Tuning a minibinder against the antitoxin HicB

The surface this binder covers is made of a few β-strands, the loops beside them and one face of a neighboring helix, with exposed hydrophobic side chains set among polar and charged ones. It belongs to the antitoxin HicB from Sutterellaceae, and the sequence used may be just one domain of the protein. Nothing here is measured: all structures and outcomes are computer predictions.

The target sequence: MHYRVNLRDLPNGSVEATCPDIPAFFTVQPSRPEALDFVRENLASALQTYRKKHEPIPVTSDRSATCLVYLPVRVQAKIILWNYMLKNRWRLSDLARLLGVTQTQAQRLVDLDRDLASMEAIEDAFRAIGGAFSLSEKNPGAR

The starting binder, 93 residues long: GKLTEKEIAKLVKDLGSDDADVAIAALRALANVPGEDVDEALKKMGEAPSKYEEEIDEGDSDAAYRKFILKNIVESAKVLYENPKVIAARKKN

Predicted structure:
Amino acid sequence: MHYRVNLRDLPNGSVEATCPDIPAFFTVQPSRPEALDFVRENLASALQTYRKKHEPIPVTSDRSATCLVYLPVRVQAKIILWNYMLKNRWRLSDLARLLGVTQTQAQRLVDLDRDLASMEAIEDAFRAIGGAFSLSEKNPGAR
Amino acid sequence: GKLTEKEIAKLVKDLGSDDADVAIAALRALANVPGEDVDEALKKMGEAPSKYEEEIDEGDSDAAYRKFILKNIVESAKVLYENPKVIAARKKN
């Protein structure tokens, strides 16, 4: 799972970064490395806004961009879990009850900004509601 | 480019728009435009981070989205009016 990033050199020497998959994601940074750093640091927070709006988090298989950014596997797993829960009409309170955990602990399973849920906990939650992860390698050096 | 005074004034107004697409388009159009009015508008935009702390409404499902967008626009405006190399390049146009 990746996100597309378009970098555009501006005439003033700065760099614009946009994400085709996240229409509102926009930044101007002093250089290409700083623009990419901003994207890496803020991409999870941008995606979290979809969860807070109770919407599906955008995903894509489209690779047409200046570069591709890969989130940590744990964050990718949270995105998959959240989108599956929405599709199948699972609420966090229902998940918490099923797992025998607090609502706070259940929220950590889908919180993209905080690193407080283990991969094992996310996998167990996904399995409990009928899901299964399949992990495969990709060669990001194609970009 | 060759923007008229009226076009620049409209873009400066659009920087303050509640519509993120309008504000982003204005920022992109003004990024390479010289002028004191443009510089002041970018500075005002970049100095507005306190507005985010006061605009959080309890129960507003769009609050996080709007806060994220406004933060990014403000930080981008700061690059345009605070970075010495970018300022120098803007004034050449």

Each candidate mutates the current lead, meaning the best design so far, and is compared with it. The starting binder is the first lead.

1. What happens when L80P and V86A are made together? The binder's Leu80, in helix 5, rests on the target's Val28, and its Val86, in helix 6, on the target's Asn12. The candidate scores far below the current lead, with no reliable binding pose. Proline may disrupt the helix and alanine offers less surface, but their effects cannot be separated.

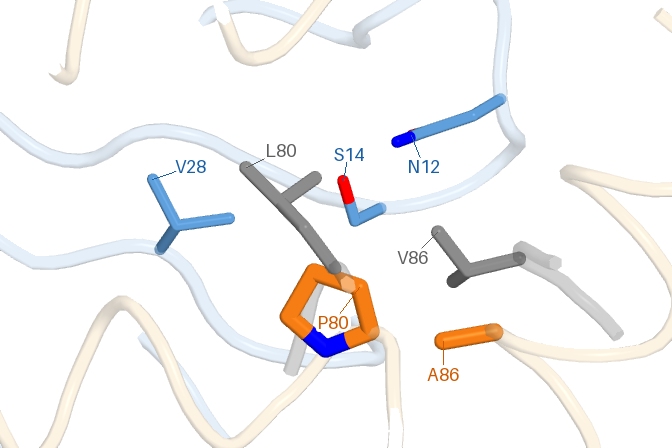
L80P and V86A near Asn12, Ser14 and Val28, with old side chains gray, new ones orange and target residues blue. In every panel, a dashed line is a polar contact in that particular model; the text follows the consensus of the predictions, so the two can differ.

2. How does V79Y fare? Val79, in binder helix 5, lies against the target's Val28, Gln29 and Pro30. Tyrosine scores far below valine, and the complex has no convincing arrangement. The ring is probably too large for a spot so close to the target's strand.

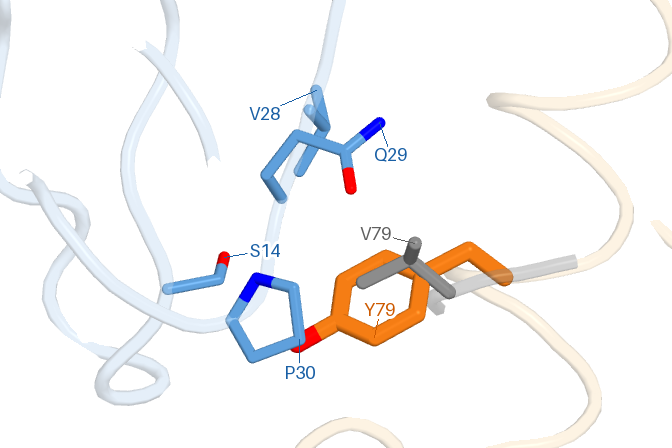
V79Y beside the target's Ser14, Val28, Gln29 and Pro30.

3. What does D62L do? The binder's Asp62, early in helix 5, only grazes the target's Lys53. This candidate scores below the current lead and leaves the docking uncertain. So faint a contact explains little, though a greasy leucine may sit poorly in polar surroundings.

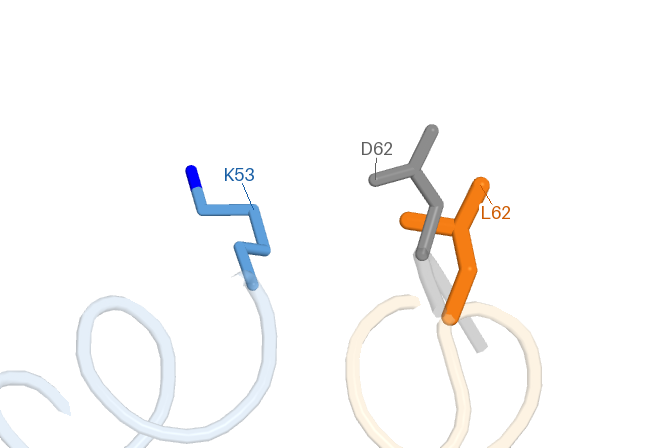
D62L with the target's Lys53.

4. What about pairing Y65N with V79Y? Tyr65, in binder helix 5, covers the target's Ala24 and Thr49, while Val79 meets the stretch from Val28 to Pro30. The pair scores far below the current lead, without a trustworthy pose. V79Y does that by itself, so little can be concluded about asparagine at 65.

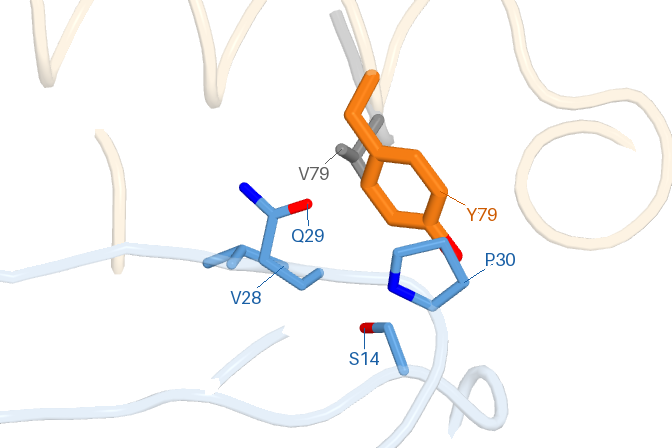
V79Y with the target's Ser14, Val28, Gln29 and Pro30.

5. Does K71R change anything? Lys71, in binder helix 5, hydrogen-bonds to the target's Asn42. The candidate scores about level with the current lead, which stays. Arginine makes the same bond, so either long, positive donor seems to serve.

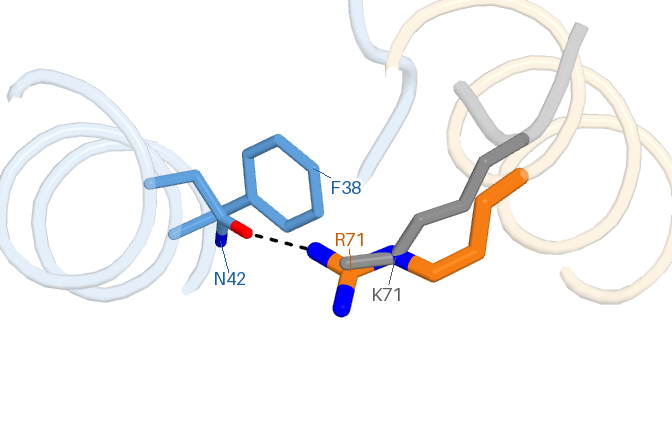
K71R near the target's Phe38 and Asn42.

6. How does E75D compare? Glu75, on the same binder helix, just brushes the target's Phe38. The score is essentially unchanged, and the mutation is not kept. Aspartate touches Phe38 just as lightly. The bond from the binder's Lys71 to the target's Asn42 disappears, suggesting that it contributes little.

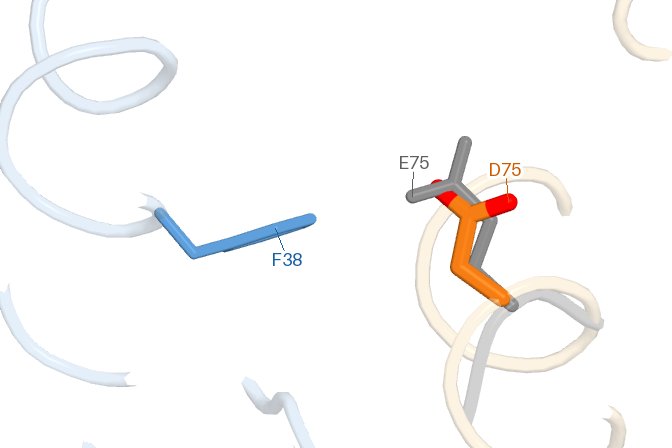
E75D next to the target's Phe38.

7. What comes of I24Q? Ile24, in binder helix 2, leans on the target's Phe26. The candidate scores far above the current lead and replaces it, so Gln24 is carried forward. Glutamine keeps the Phe26 contact and adds a hydrogen bond to the backbone of the target's Ala24. Elsewhere, the binder's Asn83 comes to rest on the target's Pro30. The likely advantage is that glutamine does two jobs, lying against the ring while its amide satisfies a backbone group, which isoleucine cannot do.

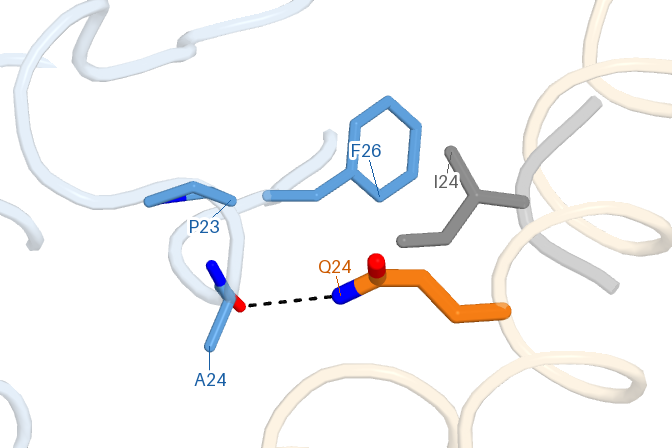
I24Q with the target's Pro23, Ala24 and Phe26.

8. How does V79Y behave with Gln24 in place? The binder's Val79 still sits on the target's Val28, Gln29 and Pro30. The result is a score far below the current lead. This time there is a pose to inspect: tyrosine keeps those partners and reaches the target's Ser14, and the binder's Asn32 gains a contact with the target's Asn12. However, the binder's Asn83, Val86 and Arg90 lose the target's Pro30, Ser14 and Asn12, respectively. The ring appears to push that end of the binder away.

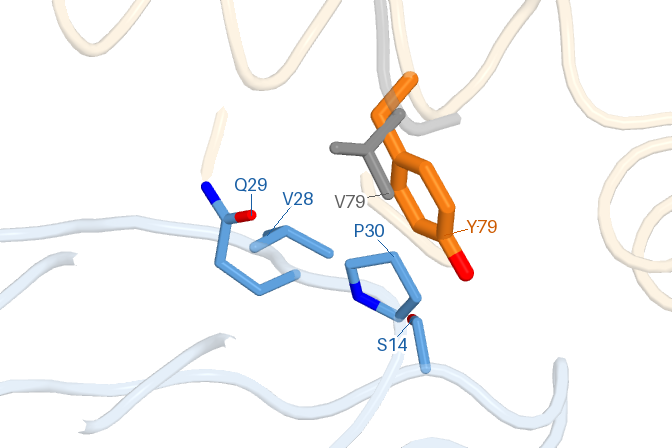
V79Y among the target's Ser14, Val28, Gln29 and Pro30.

9. What is the effect of A89E? Ala89, in binder helix 6, touches the target's Asn12. The candidate scores on a par with the current lead and is set aside. Glutamate keeps the same contact, suggesting room for a longer, charged side chain but no reward for it.

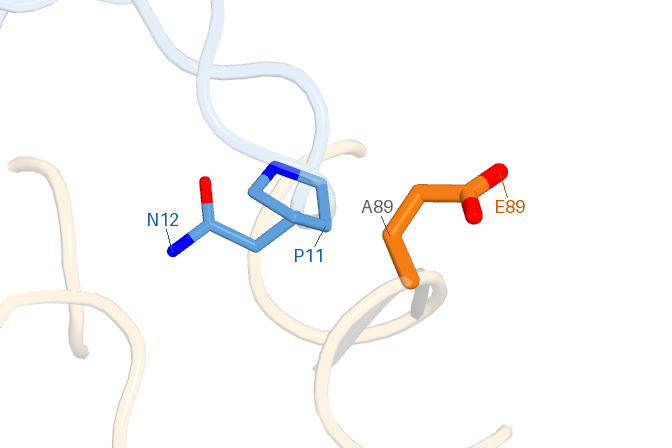
A89E near the target's Pro11 and Asn12.

10. Where does S76F land? Ser76, in binder helix 5, sits against the target's Val28 and hydrogen-bonds to its backbone. The mutant scores far below the current lead and cannot be placed with confidence. Phenylalanine has no hydroxyl to make that bond, and its ring probably crowds the strand.

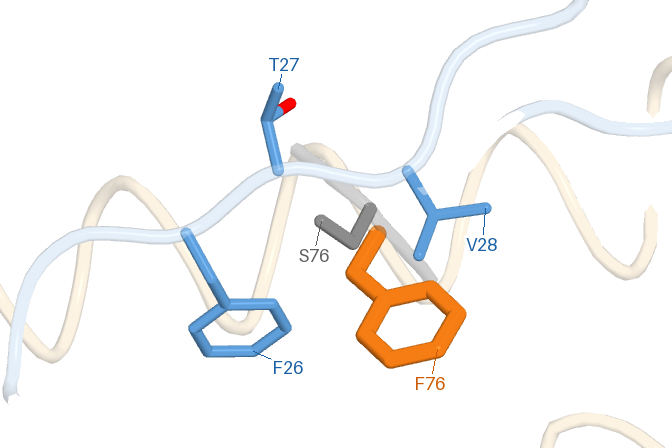
S76F beside the target's Phe26, Thr27 and Val28.

11. And A64K? The binder's Ala64, in helix 5, nestles against the target's Thr49 and Lys52. Lysine scores far below alanine, and no dependable pose emerges. A long positive side chain here plausibly meets both a shortage of space and repulsion from Lys52.

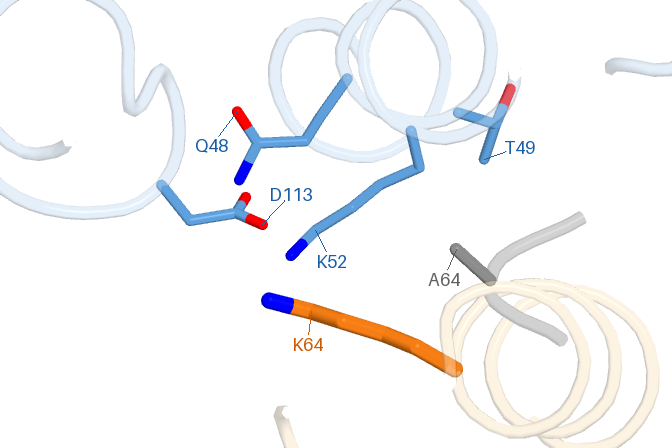
A64K with the target's Gln48, Thr49, Lys52 and Asp113.

12. What follows from N32L? Asn32, in a binder loop, touches the target's Pro11 and hydrogen-bonds to both the backbone and the side chain of its Asn12. The candidate scores far below the current lead. Leucine lies against the target's Leu10 and Pro11 but makes neither bond. The added hydrophobic contact apparently cannot make up for the lost polar pairing.

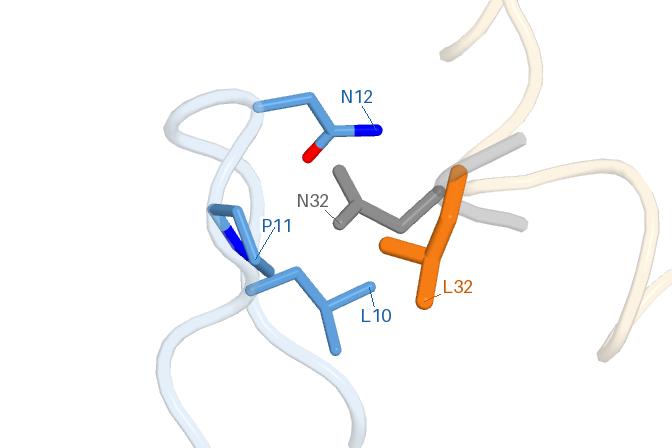
N32L at the target's Leu10, Pro11 and Asn12.

13. Does N93S make a difference? Asn93, the binder's C-terminal residue, has no lasting contact with the target. The two designs score about the same, and the current lead stands. Serine finds no stable partner either, as might be expected of a loose chain end.

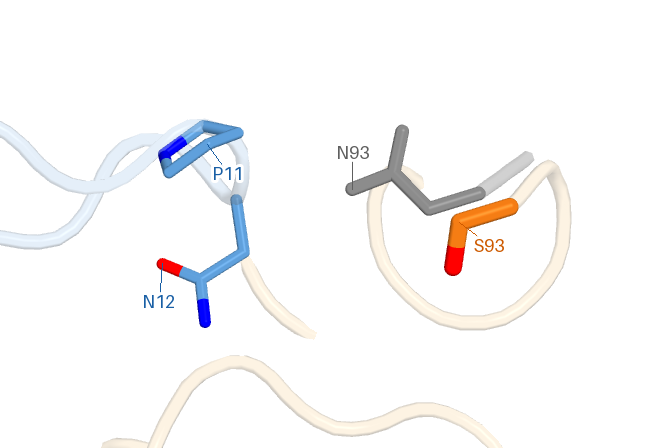
N93S with the target's Pro11 and Asn12.

14. How do R28K and V79Y do in combination? Arg28, in binder helix 2, forms a salt bridge with the target's Glu16 and lies on its Phe26, while Val79 contacts the target's Val28 through Pro30. Together they score far below the current lead, and the binding mode is unresolved. Lysine preserves the charge but not arginine's flat guanidinium group. Whether that matters is hidden by V79Y, which is damaging alone.

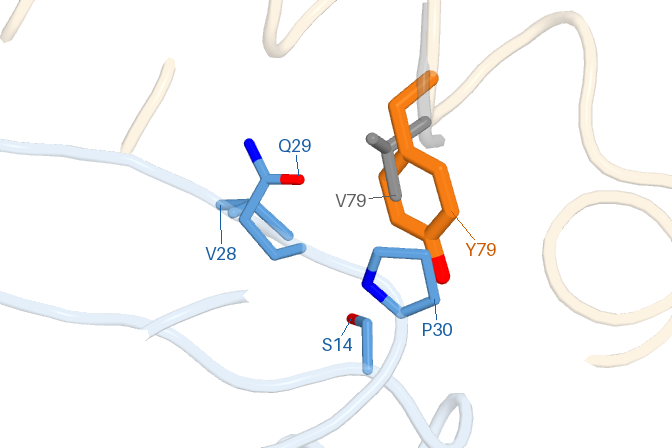
V79Y near the target's Ser14, Val28, Gln29 and Pro30.

15. What about S61E with I69W? Ser61, in a binder loop, skims the target's Lys52 and Lys53, and Ile69, in helix 5, presses on the target's Ala24. This candidate scores far below the current lead and yields no credible pose. Tryptophan may overfill the space beside Ala24, but neither mutation is tested alone, so the cause stays open.

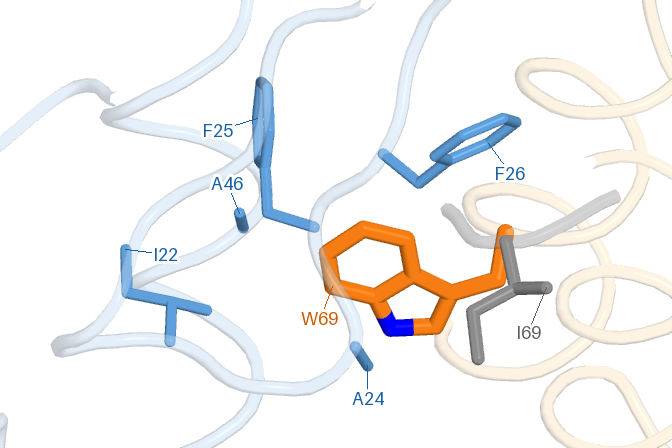
I69W with the target's Ile22, Ala24, Phe25, Phe26 and Ala46.

16. What do D62G and Y65R do together? In binder helix 5, Asp62 lightly touches the target's Lys53, and Tyr65 lies across its Ala24, Thr49 and Lys53. The candidate scores above the current lead and takes over, carrying both mutations forward. Gly62 still only grazes Lys53, while Arg65 keeps Ala24 and Thr49 but leaves Lys53. The binder's Val86 also loses the target's Ser14. These contacts do not explain the gain, and this comparison cannot divide the credit.

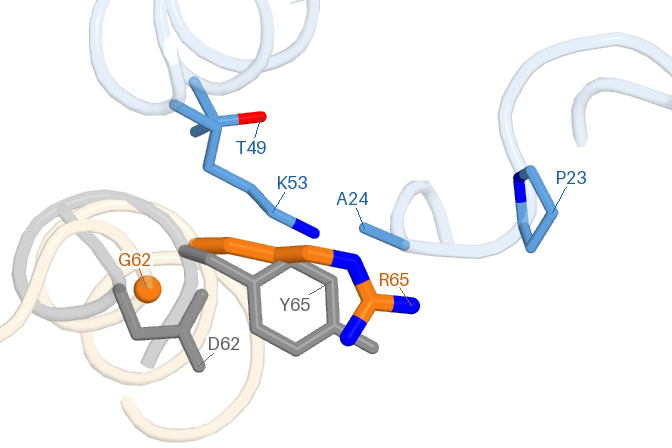
D62G and Y65R near the target's Pro23, Ala24, Thr49 and Lys53.

17. What happens with R65Y, which restores tyrosine while keeping Gly62? The binder's Arg65 rests on the target's Ala24 and Thr49. The reversion scores below the current lead, so arginine is the preferred residue alongside Gly62. Tyrosine touches the same two partners, but the binder's Ser61 loses the target's Lys53 and its Phe68 loses Ala24. A like-charge approach between the binder's Arg28 and the target's Arg8 also goes. Arginine's flexible chain may let its neighbors settle more closely than a rigid ring does.

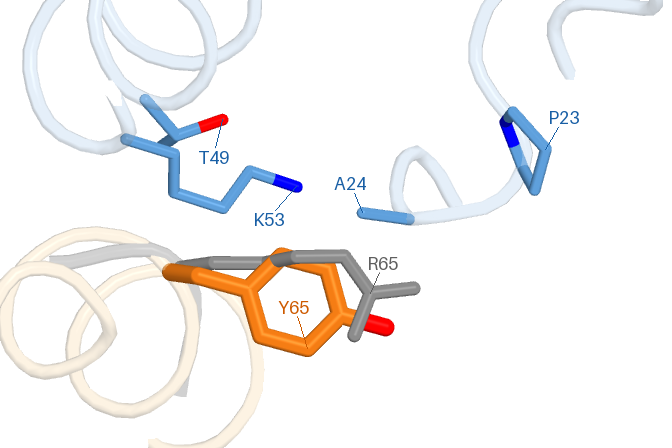
R65Y with the target's Pro23, Ala24, Thr49 and Lys53.

18. How does L27I fare alongside V79Y? Leu27, in binder helix 2, contacts the target's Phe26, and Val79 its Val28, Gln29 and Pro30. The score falls far below that of the current lead. Ile27 keeps Phe26, whereas Tyr79 holds only Gln29 and Pro30, and the binder's Arg90 loses the target's Asn12. Tyrosine's bulk is again the likely culprit, although L27I is never tested separately.

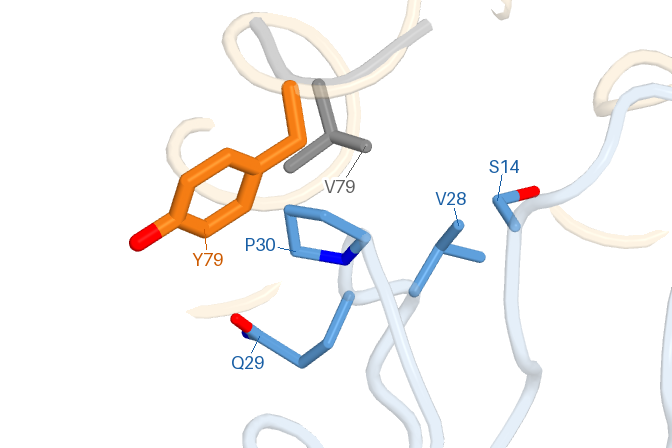
V79Y alongside the target's Ser14, Val28, Gln29 and Pro30.

The best design overall is candidate 16, which carries I24Q, D62G and Y65R. It scores far above the starting binder, and its interface is predicted with confidence.

Its sequence: GKLTEKEIAKLVKDLGSDDADVAQAALRALANVPGEDVDEALKKMGEAPSKYEEEIDEGDSGAARRKFILKNIVESAKVLYENPKVIAARKKN

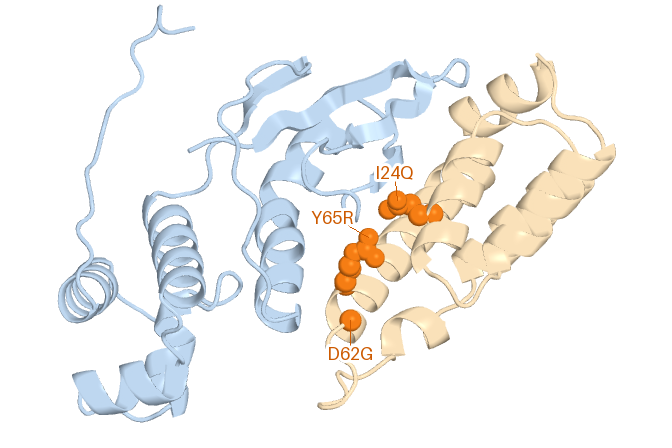
The whole final complex, with the target pale blue, the binder pale orange and the side chains that differ from the start as orange spheres.

So what does HicB want from a binder? The predictions favor close hydrophobic packing with well-placed polar groups. The binder's Gln24, Leu27 and Arg28 cover the target's Phe26, with glutamine also bonding to the backbone of the target's Ala24 and arginine pairing with its Glu16. The binder's Phe68 spans the target's Ala24, Phe25 and helix face, flanked by Ile69 and Asn72, while its Leu80 covers the target's Val28, though none of these four is varied alone.

The single mutations point to a hydrogen-bonding amide at binder positions 24 and 32, a small hydroxyl at 76, and compact side chains at 64 and 79. At 65, arginine is favored over tyrosine, at least with glycine at 62. Binder positions 71, 75, 89 and 93 tolerate the substitutions tried. The changes the predictions warn against are aromatic bulk at 76 or 79, lysine at 64, and leucine at 32 or 62.